Scientist: The target is a Nudix hydrolase domain-containing protein from Bacillales.

Its sequence is: MEKVFGEKVPGLDYLKRTGVYAVIFHQEKDKILTVRNKTGHYFLPGGGMEENESHVECLEREMMEETGYDVSIRTYIGNAMCYFFSRKGEPFLGEGHFYLVELNEQMLEPLEDDHVPVWMDRKDAKSLLVHEHHYWAIEEAWKKSASDNE

The starting minibinder is: MVEFNDIDRRRKYDGPFVRFEEKDGRYIATVFAGQRPRDGKKGKVYMVRYDLSSLLSDLDDEELEREGREFAEDFKRQLGTDNVKLAVRP

Folding the sequences together gives this model.
Amino acid sequence: MEKVFGEKVPGLDYLKRTGVYAVIFHQEKDKILTVRNKTGHYFLPGGGMEENESHVECLEREMMEETGYDVSIRTYIGNAMCYFFSRKGEPFLGEGHFYLVELNEQMLEPLEDDHVPVWMDRKDAKSLLVHEHHYWAIEEAWKKSASDNE
Amino acid sequence: MVEFNDIDRRRKYDGPFVRFEEKDGRYIATVFAGQRPRDGKKGKVYMVRYDLSSLLSDLDDEELEREGREFAEDFKRQLGTDNVKLAVRP
């Protein structure tokens, strides 16, 4: 069942964007990996799909581009939608597909230098992440990870 | 035989990196290569998958490691490069 976040303003034509994102816990699960953009805003790692990519392919590519790390794609967490406005005021409907992911080794130097990987305390995620559905995904991943460990 | 024609031999890359893995009974080699930014264009990662499951079956961890190395050596030979990183994921 789809989850929808944010508030739709009646009368606006929203541009739909589909992305794939990773929830990655630190070993002790107190921190999650985020990326901070050049204006200081925080997001889960990931991005938009290119033509003919699967979700897994998109996420592996985005992680390699943003961090240089190879990854293991684990559990599909789910999908959620979020209505939001860009910094320029453009109305977007973001569809996110979220996966529980583990980092392997860093194999390449990151190719993008205006996005900084940051280990964020999980307790800060709700207030610091720009998008509500990214926070929702962290909470869902936490539930699944705890269940798998039992 | 695996064909490596999808990666331009003369293009300068960071990498290439080969991930060789068994997943759900399949044997997959994924090749990543990073193209540095140039001429105002952003850098990009290129990714090509090779499904080797028709050639391989029932490998243990040592056999998987050996097959990954052989793939990487074949890749180096065909593309004329000495700089290939390899990770094997059981």

Colleague: Nothing here is measured; the structures and the effects on binding are all computed predictions.

Scientist: What happens if the binder takes Phe17 to Val, Phe32 to His, Gln35 to Met and Arg89 to Asn?

Colleague: Computed binding goes down, so the starting design remains the parent sequence. Phe17 lies against the target's Met64, Asp70 and Met107, whereas the smaller Val reaches Met107 and Leu108. His32 keeps target Met64 but loses Glu60, and Asn89 gives up salt bridges to target Asp70 and Glu105. Position 35 stays peripheral. Binder Arg36 gains a hydrogen bond to the target's Glu109 backbone, apparently too little compensation.

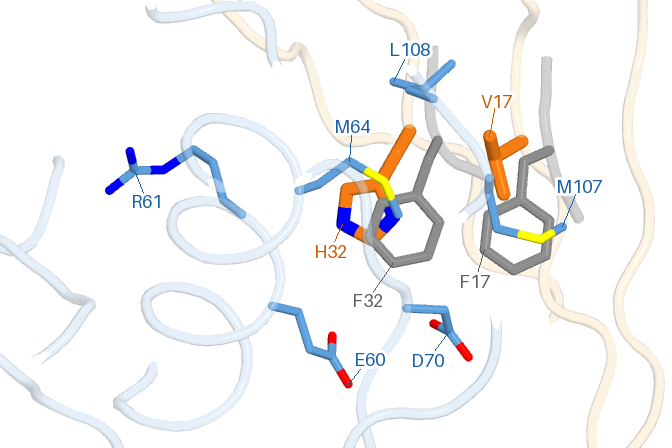
Phe17 to Val and Phe32 to His, with old side chains gray, new ones orange, and target residues including Glu60, Met64 and Met107 blue. Here and below, any dashes link polar atoms that lie close in one sampled model; a bond that most other predictions lack is treated as absent in the text.

Scientist: What about Lys44 to Arg, in the binder's third strand?

Colleague: Predicted affinity is about the same, and the mutation is not kept. Lys44 only brushes the target's Glu50, Glu65 and Leu111, and Arg brushes the latter two. The positive charge is preserved without forming a firm contact.

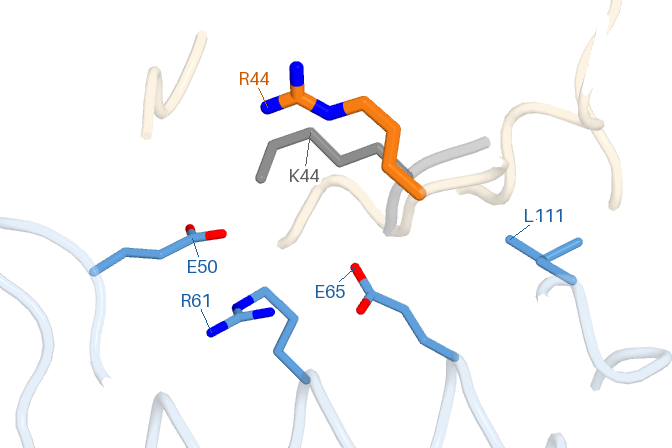
Lys44 to Arg, near target Glu50, Glu65 and Leu111.

Scientist: And Asp14 to Thr, Phe32 to Tyr, Lys85 to Phe and Arg89 to Glu?

Colleague: This candidate is predicted to bind more weakly. Its placement is uncertain, so only the old contacts offer clues. Lys85 rests on target Met107 and hydrogen bonds to its backbone, a bond a Phe side chain cannot make. Glu89 would put negative charge beside target Asp70 and Glu105. Either could contribute, but no mutation is isolated.

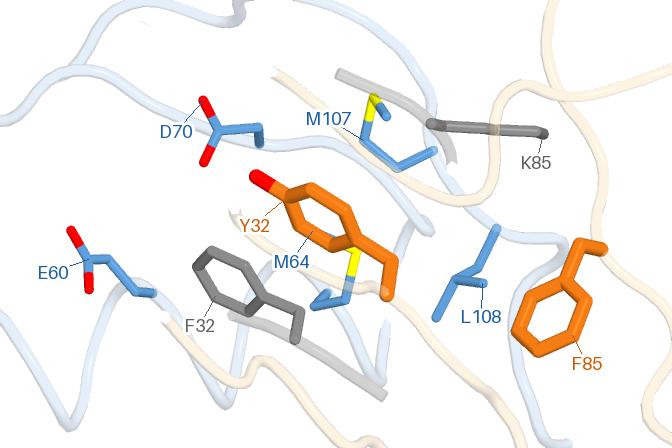
Phe32 to Tyr and Lys85 to Phe, with target Glu60, Met64 and Met107.

Scientist: How about Gly15 to Ser, Arg26 to Lys, Pro37 to Glu and Lys44 to Arg?

Colleague: Computed binding holds roughly level, so the parent sequence stays. Arg44 now forms a salt bridge with target Glu50, and binder Arg36 forms another with target Asp113. Positions 15 and 37 still just graze the target, and 26 has no stable contact. Extra salt bridges need not bring a net gain, perhaps because exposed charges are already well served by water.

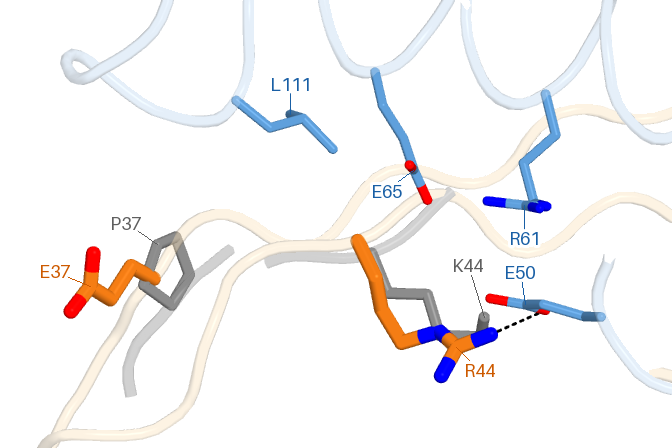
Lys44 to Arg and Pro37 to Glu, with target Glu50, Glu65 and Leu111.

Scientist: What does Arg19 to Asn do in the first strand?

Colleague: It is expected to hurt. Arg19 bridges two target carboxylates, Glu60 on a helix and Asp70 on a strand. The candidate has no reliable bound arrangement, but short, neutral Asn probably lacks both the reach and the charge for that job.

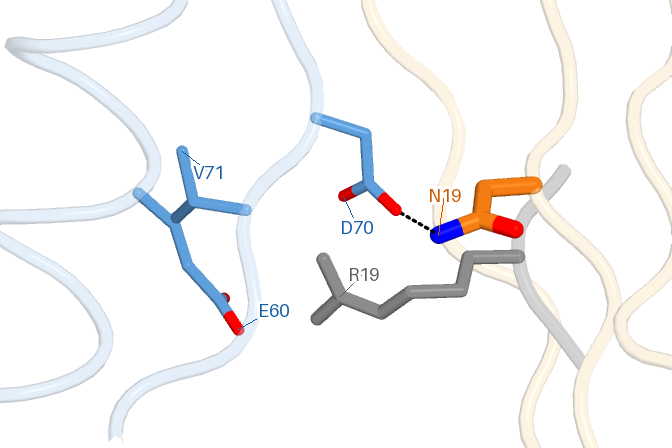
Arg19 to Asn, beside target Glu60, Asp70 and Val71.

Scientist: Suppose Arg19 to His comes with Gly34 to Phe, Val45 to Asn and Arg89 to Tyr.

Colleague: Predicted affinity decreases sharply. Two arginines that pair with target acids are removed, and polar Asn replaces the Val lying against target Met64 and Glu65. Phe34 also adds bulk near target Leu108 and Leu111. With no dependable pose, the loss cannot be divided among them.

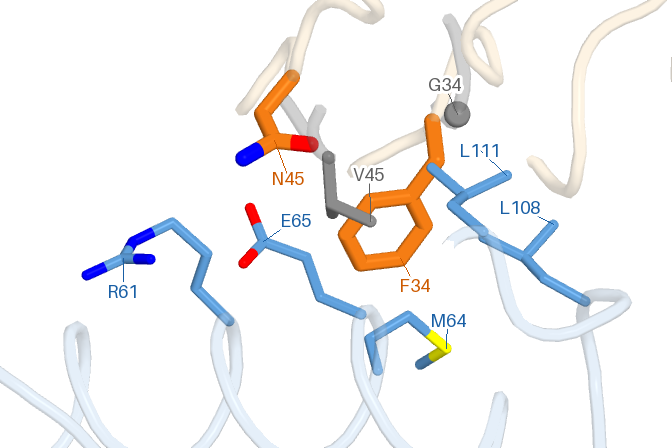
Val45 to Asn and Gly34 to Phe, overlaid on the parent sequence's pose, with target Met64, Glu65, Leu108 and Leu111.

Scientist: And Arg89 to Gln alone, in the fourth strand?

Colleague: Computed binding goes down. Arg89 pairs with the target's Asp70 and Glu105 and leans on Asn104. Gln is fairly long and polar but uncharged, which suggests that the positive charge matters, although where this candidate sits is unclear.

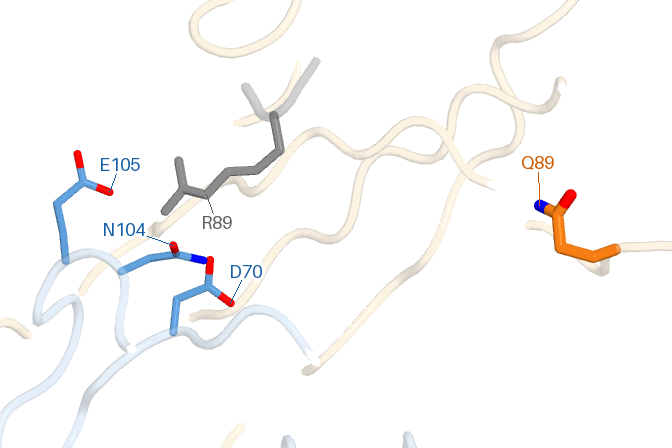
Arg89 to Gln, overlaid on the parent sequence's pose, with target Asp70, Asn104 and Glu105.

Scientist: What comes of Phe32 to Tyr, Gly34 to Pro, Ala87 to Ser and Arg89 to Gly?

Colleague: Together they are expected to hurt, and the binding geometry is unresolved. Losing Arg89's salt bridges may be enough to explain it. Pro could also disturb the second strand, and Tyr adds a hydroxyl to the ring that meets target Glu60 and Met64. Ala87 has no regular contact to lose.

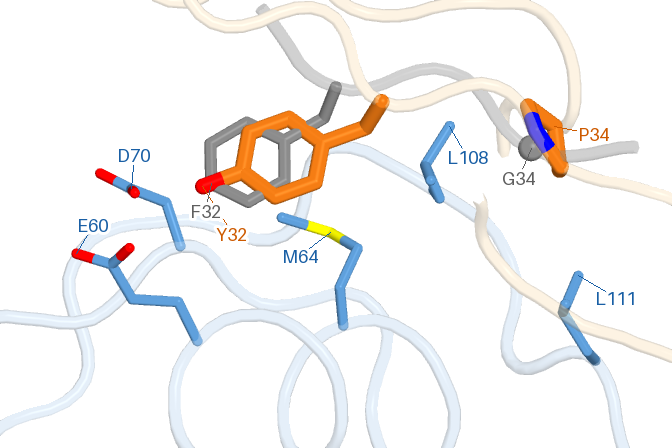
Phe32 to Tyr and Gly34 to Pro, with target Glu60, Met64, Leu108 and Leu111.

Scientist: How does Val45 to His fare?

Colleague: The candidate is predicted to bind more weakly. Val45, in the third strand, fits against target Met64 and Glu65 and makes a backbone hydrogen bond to Glu65. A larger, more polar ring may prevent that close approach, though the new contacts cannot be trusted.

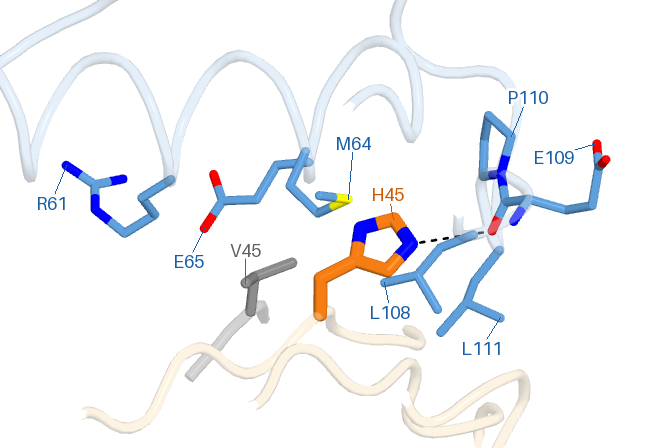
Val45 to His, among target residues including Arg61, Met64 and Glu65.

Scientist: What about Lys23 to Val?

Colleague: Predicted affinity is essentially unchanged, and the parent sequence stands. Neither side chain at this first-strand position makes lasting contact with the target, which fits the lack of effect.

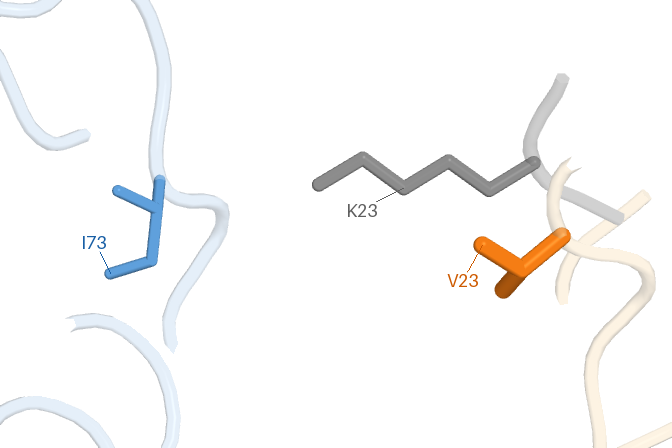
Lys23 to Val, with target Ile73.

Scientist: Take Arg10 to Asn, Gly15 to Ser, Arg49 to Ser and Ser54 to Asp.

Colleague: Computed binding goes down, with no clear placement on the target. Arg49 pairs with the target's helical Glu57 and Glu60, so its loss is a plausible cause. Loop positions 10 and 54 have no stable contacts, but their mutations also make the binder more negative, which may not suit this acidic site.

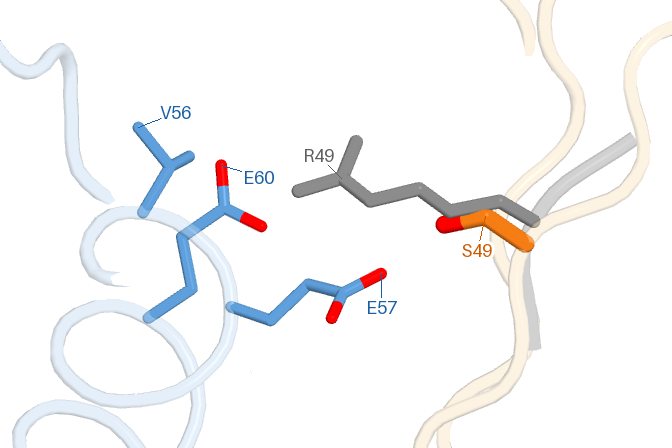
Arg49 to Ser, beside target Val56, Glu57 and Glu60.

Scientist: And Asp14 to Lys, in the first strand?

Colleague: Predicted affinity decreases. Asp14 only skims target Leu108 and Leu111, and the candidate's pose is uncertain, so the contacts do not explain this. Adding positive charge is evidently no general recipe, even against an acidic surface.

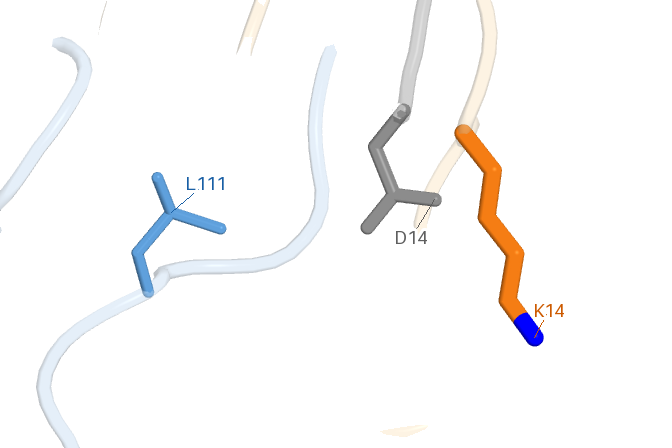
Asp14 to Lys, overlaid on the parent sequence's pose, near target Leu111.

Scientist: What of Asp14 to Met, Lys23 to Phe, Phe32 to Arg and Lys44 to Asn?

Colleague: That candidate is predicted to bind far more weakly. Phe32 covers target Met64 and Glu60, while the other three positions make little or no contact. Replacing its ring with a charged chain may spoil the hydrophobic packing, but no convincing complex emerges, and position 14 has already proved sensitive.

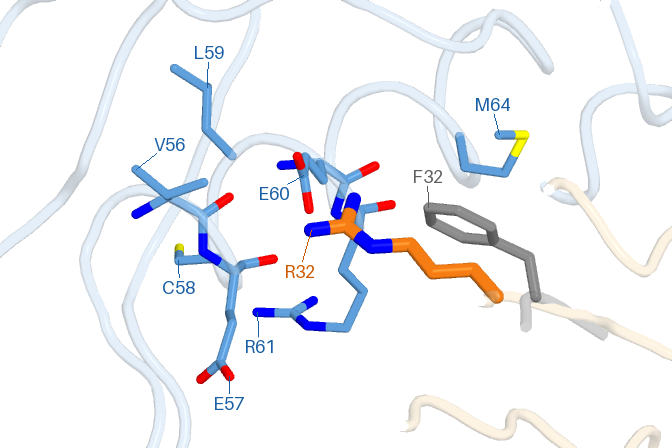
Phe32 to Arg, overlaid on the parent sequence's pose, with target residues including Glu57, Glu60, Arg61 and Met64.

Scientist: How about Arg11 to Glu, Gly15 to Ser, Ala33 to Leu and Lys44 to Arg?

Colleague: Computed binding goes up, and all four mutations enter the parent sequence. Arg44 forms a salt bridge with target Glu50, and binder Met47 now settles against target Glu60 and Arg61. Ser15 still grazes target Leu108, while loop position 11 and second-strand position 33 have no stable contact before or after. Ser15 and Arg44 also occur in an earlier candidate with no predicted gain, so Glu11 or Leu33 may act indirectly, but neither is tested alone.

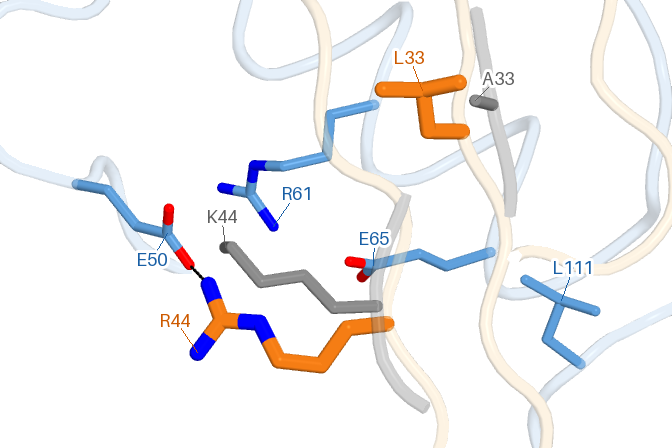
Lys44 to Arg and Ala33 to Leu, with target Glu50, Arg61, Glu65 and Leu111.

Scientist: From that parent sequence, what does Met47 to Leu do?

Colleague: It makes little difference to predicted affinity, so Met stays. Leu lies against target Glu57 instead of Glu60 and Arg61. Either hydrophobic side chain seems able to rest along this helix, presumably on the nonpolar stems of its charged residues.

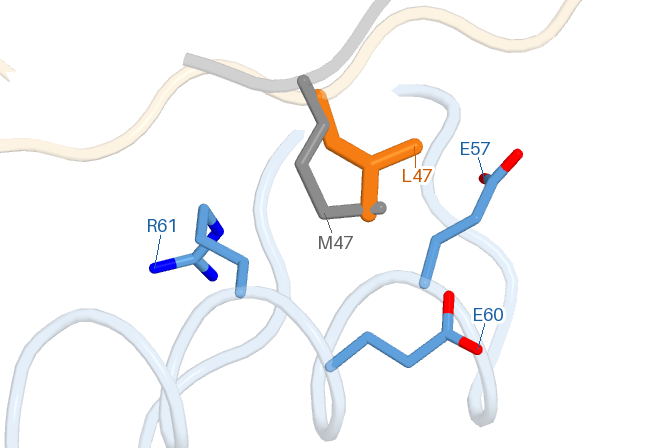
Met47 to Leu, beside target Glu57, Glu60 and Arg61.

Scientist: And Pro16 to Phe, in the first strand?

Colleague: This candidate is predicted to bind more tightly and becomes the parent sequence. Pro16 has no consistent contact, and Phe only brushes target Leu108. Elsewhere, binder Phe17 gains packing against that same Leu108 and binder Lys42 pairs with target Asp114, while binder Lys85 loses its hydrogen bond to the target's Met107 backbone. Removing Pro may let the strand position its neighbors better, so the benefit could be largely indirect.

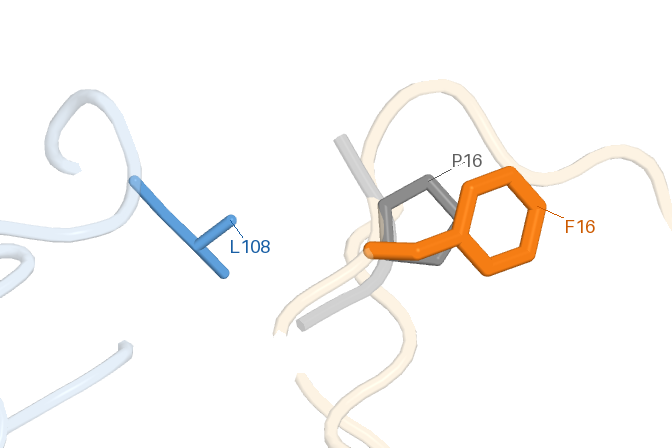
Pro16 to Phe, near target Leu108.

Scientist: Which design comes out best overall?

Colleague: The one carrying Arg11 to Glu, Gly15 to Ser, Pro16 to Phe, Ala33 to Leu and Lys44 to Arg. It is predicted to bind far more tightly than the start, with a confidently modelled interface.

Its sequence is: MVEFNDIDRREKYDSFFVRFEEKDGRYIATVFLGQRPRDGKKGRVYMVRYDLSSLLSDLDDEELEREGREFAEDFKRQLGTDNVKLAVRP

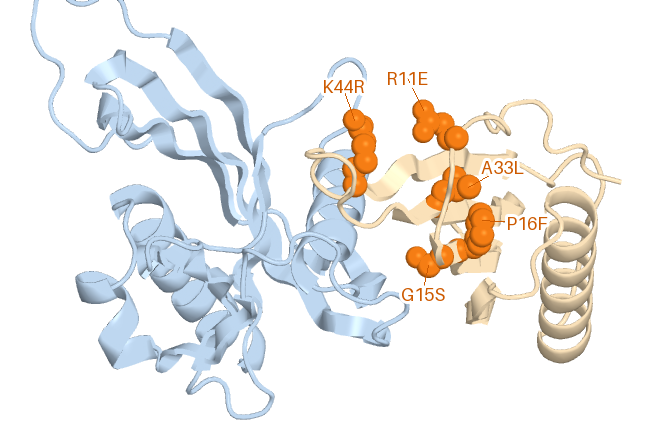
The final complex, with the target pale blue, the binder pale orange and side chains that differ from the start as orange spheres.

Scientist: So what does this target want from a binder?

Colleague: The predictions favor a sheet with a hydrophobic center and well-placed positive charges around it. The binder's aromatic Phe17 and Phe32 and compact Val45 gather on target Met64, with Phe17 extending to Met107 and Leu108 and Val45 making a backbone hydrogen bond to Glu65. Binder Arg19 pairs with target Glu60 and Asp70, and binder Arg89 with target Asp70 and Glu105. Single mutations support Arg19, Val45 and Arg89; the case for the two rings rests on contacts and combined mutations.

Further out, the binder's Arg49, Arg44 and Lys42 meet the target's Glu60, Glu50 and Asp114, respectively. The predictions prefer Phe to Pro at binder position 16 and accept Met or Leu at 47. They disfavor neutralizing Arg19 or Arg89, putting a bulky polar residue at 45, and placing Lys at 14, however little that position appears to touch the target.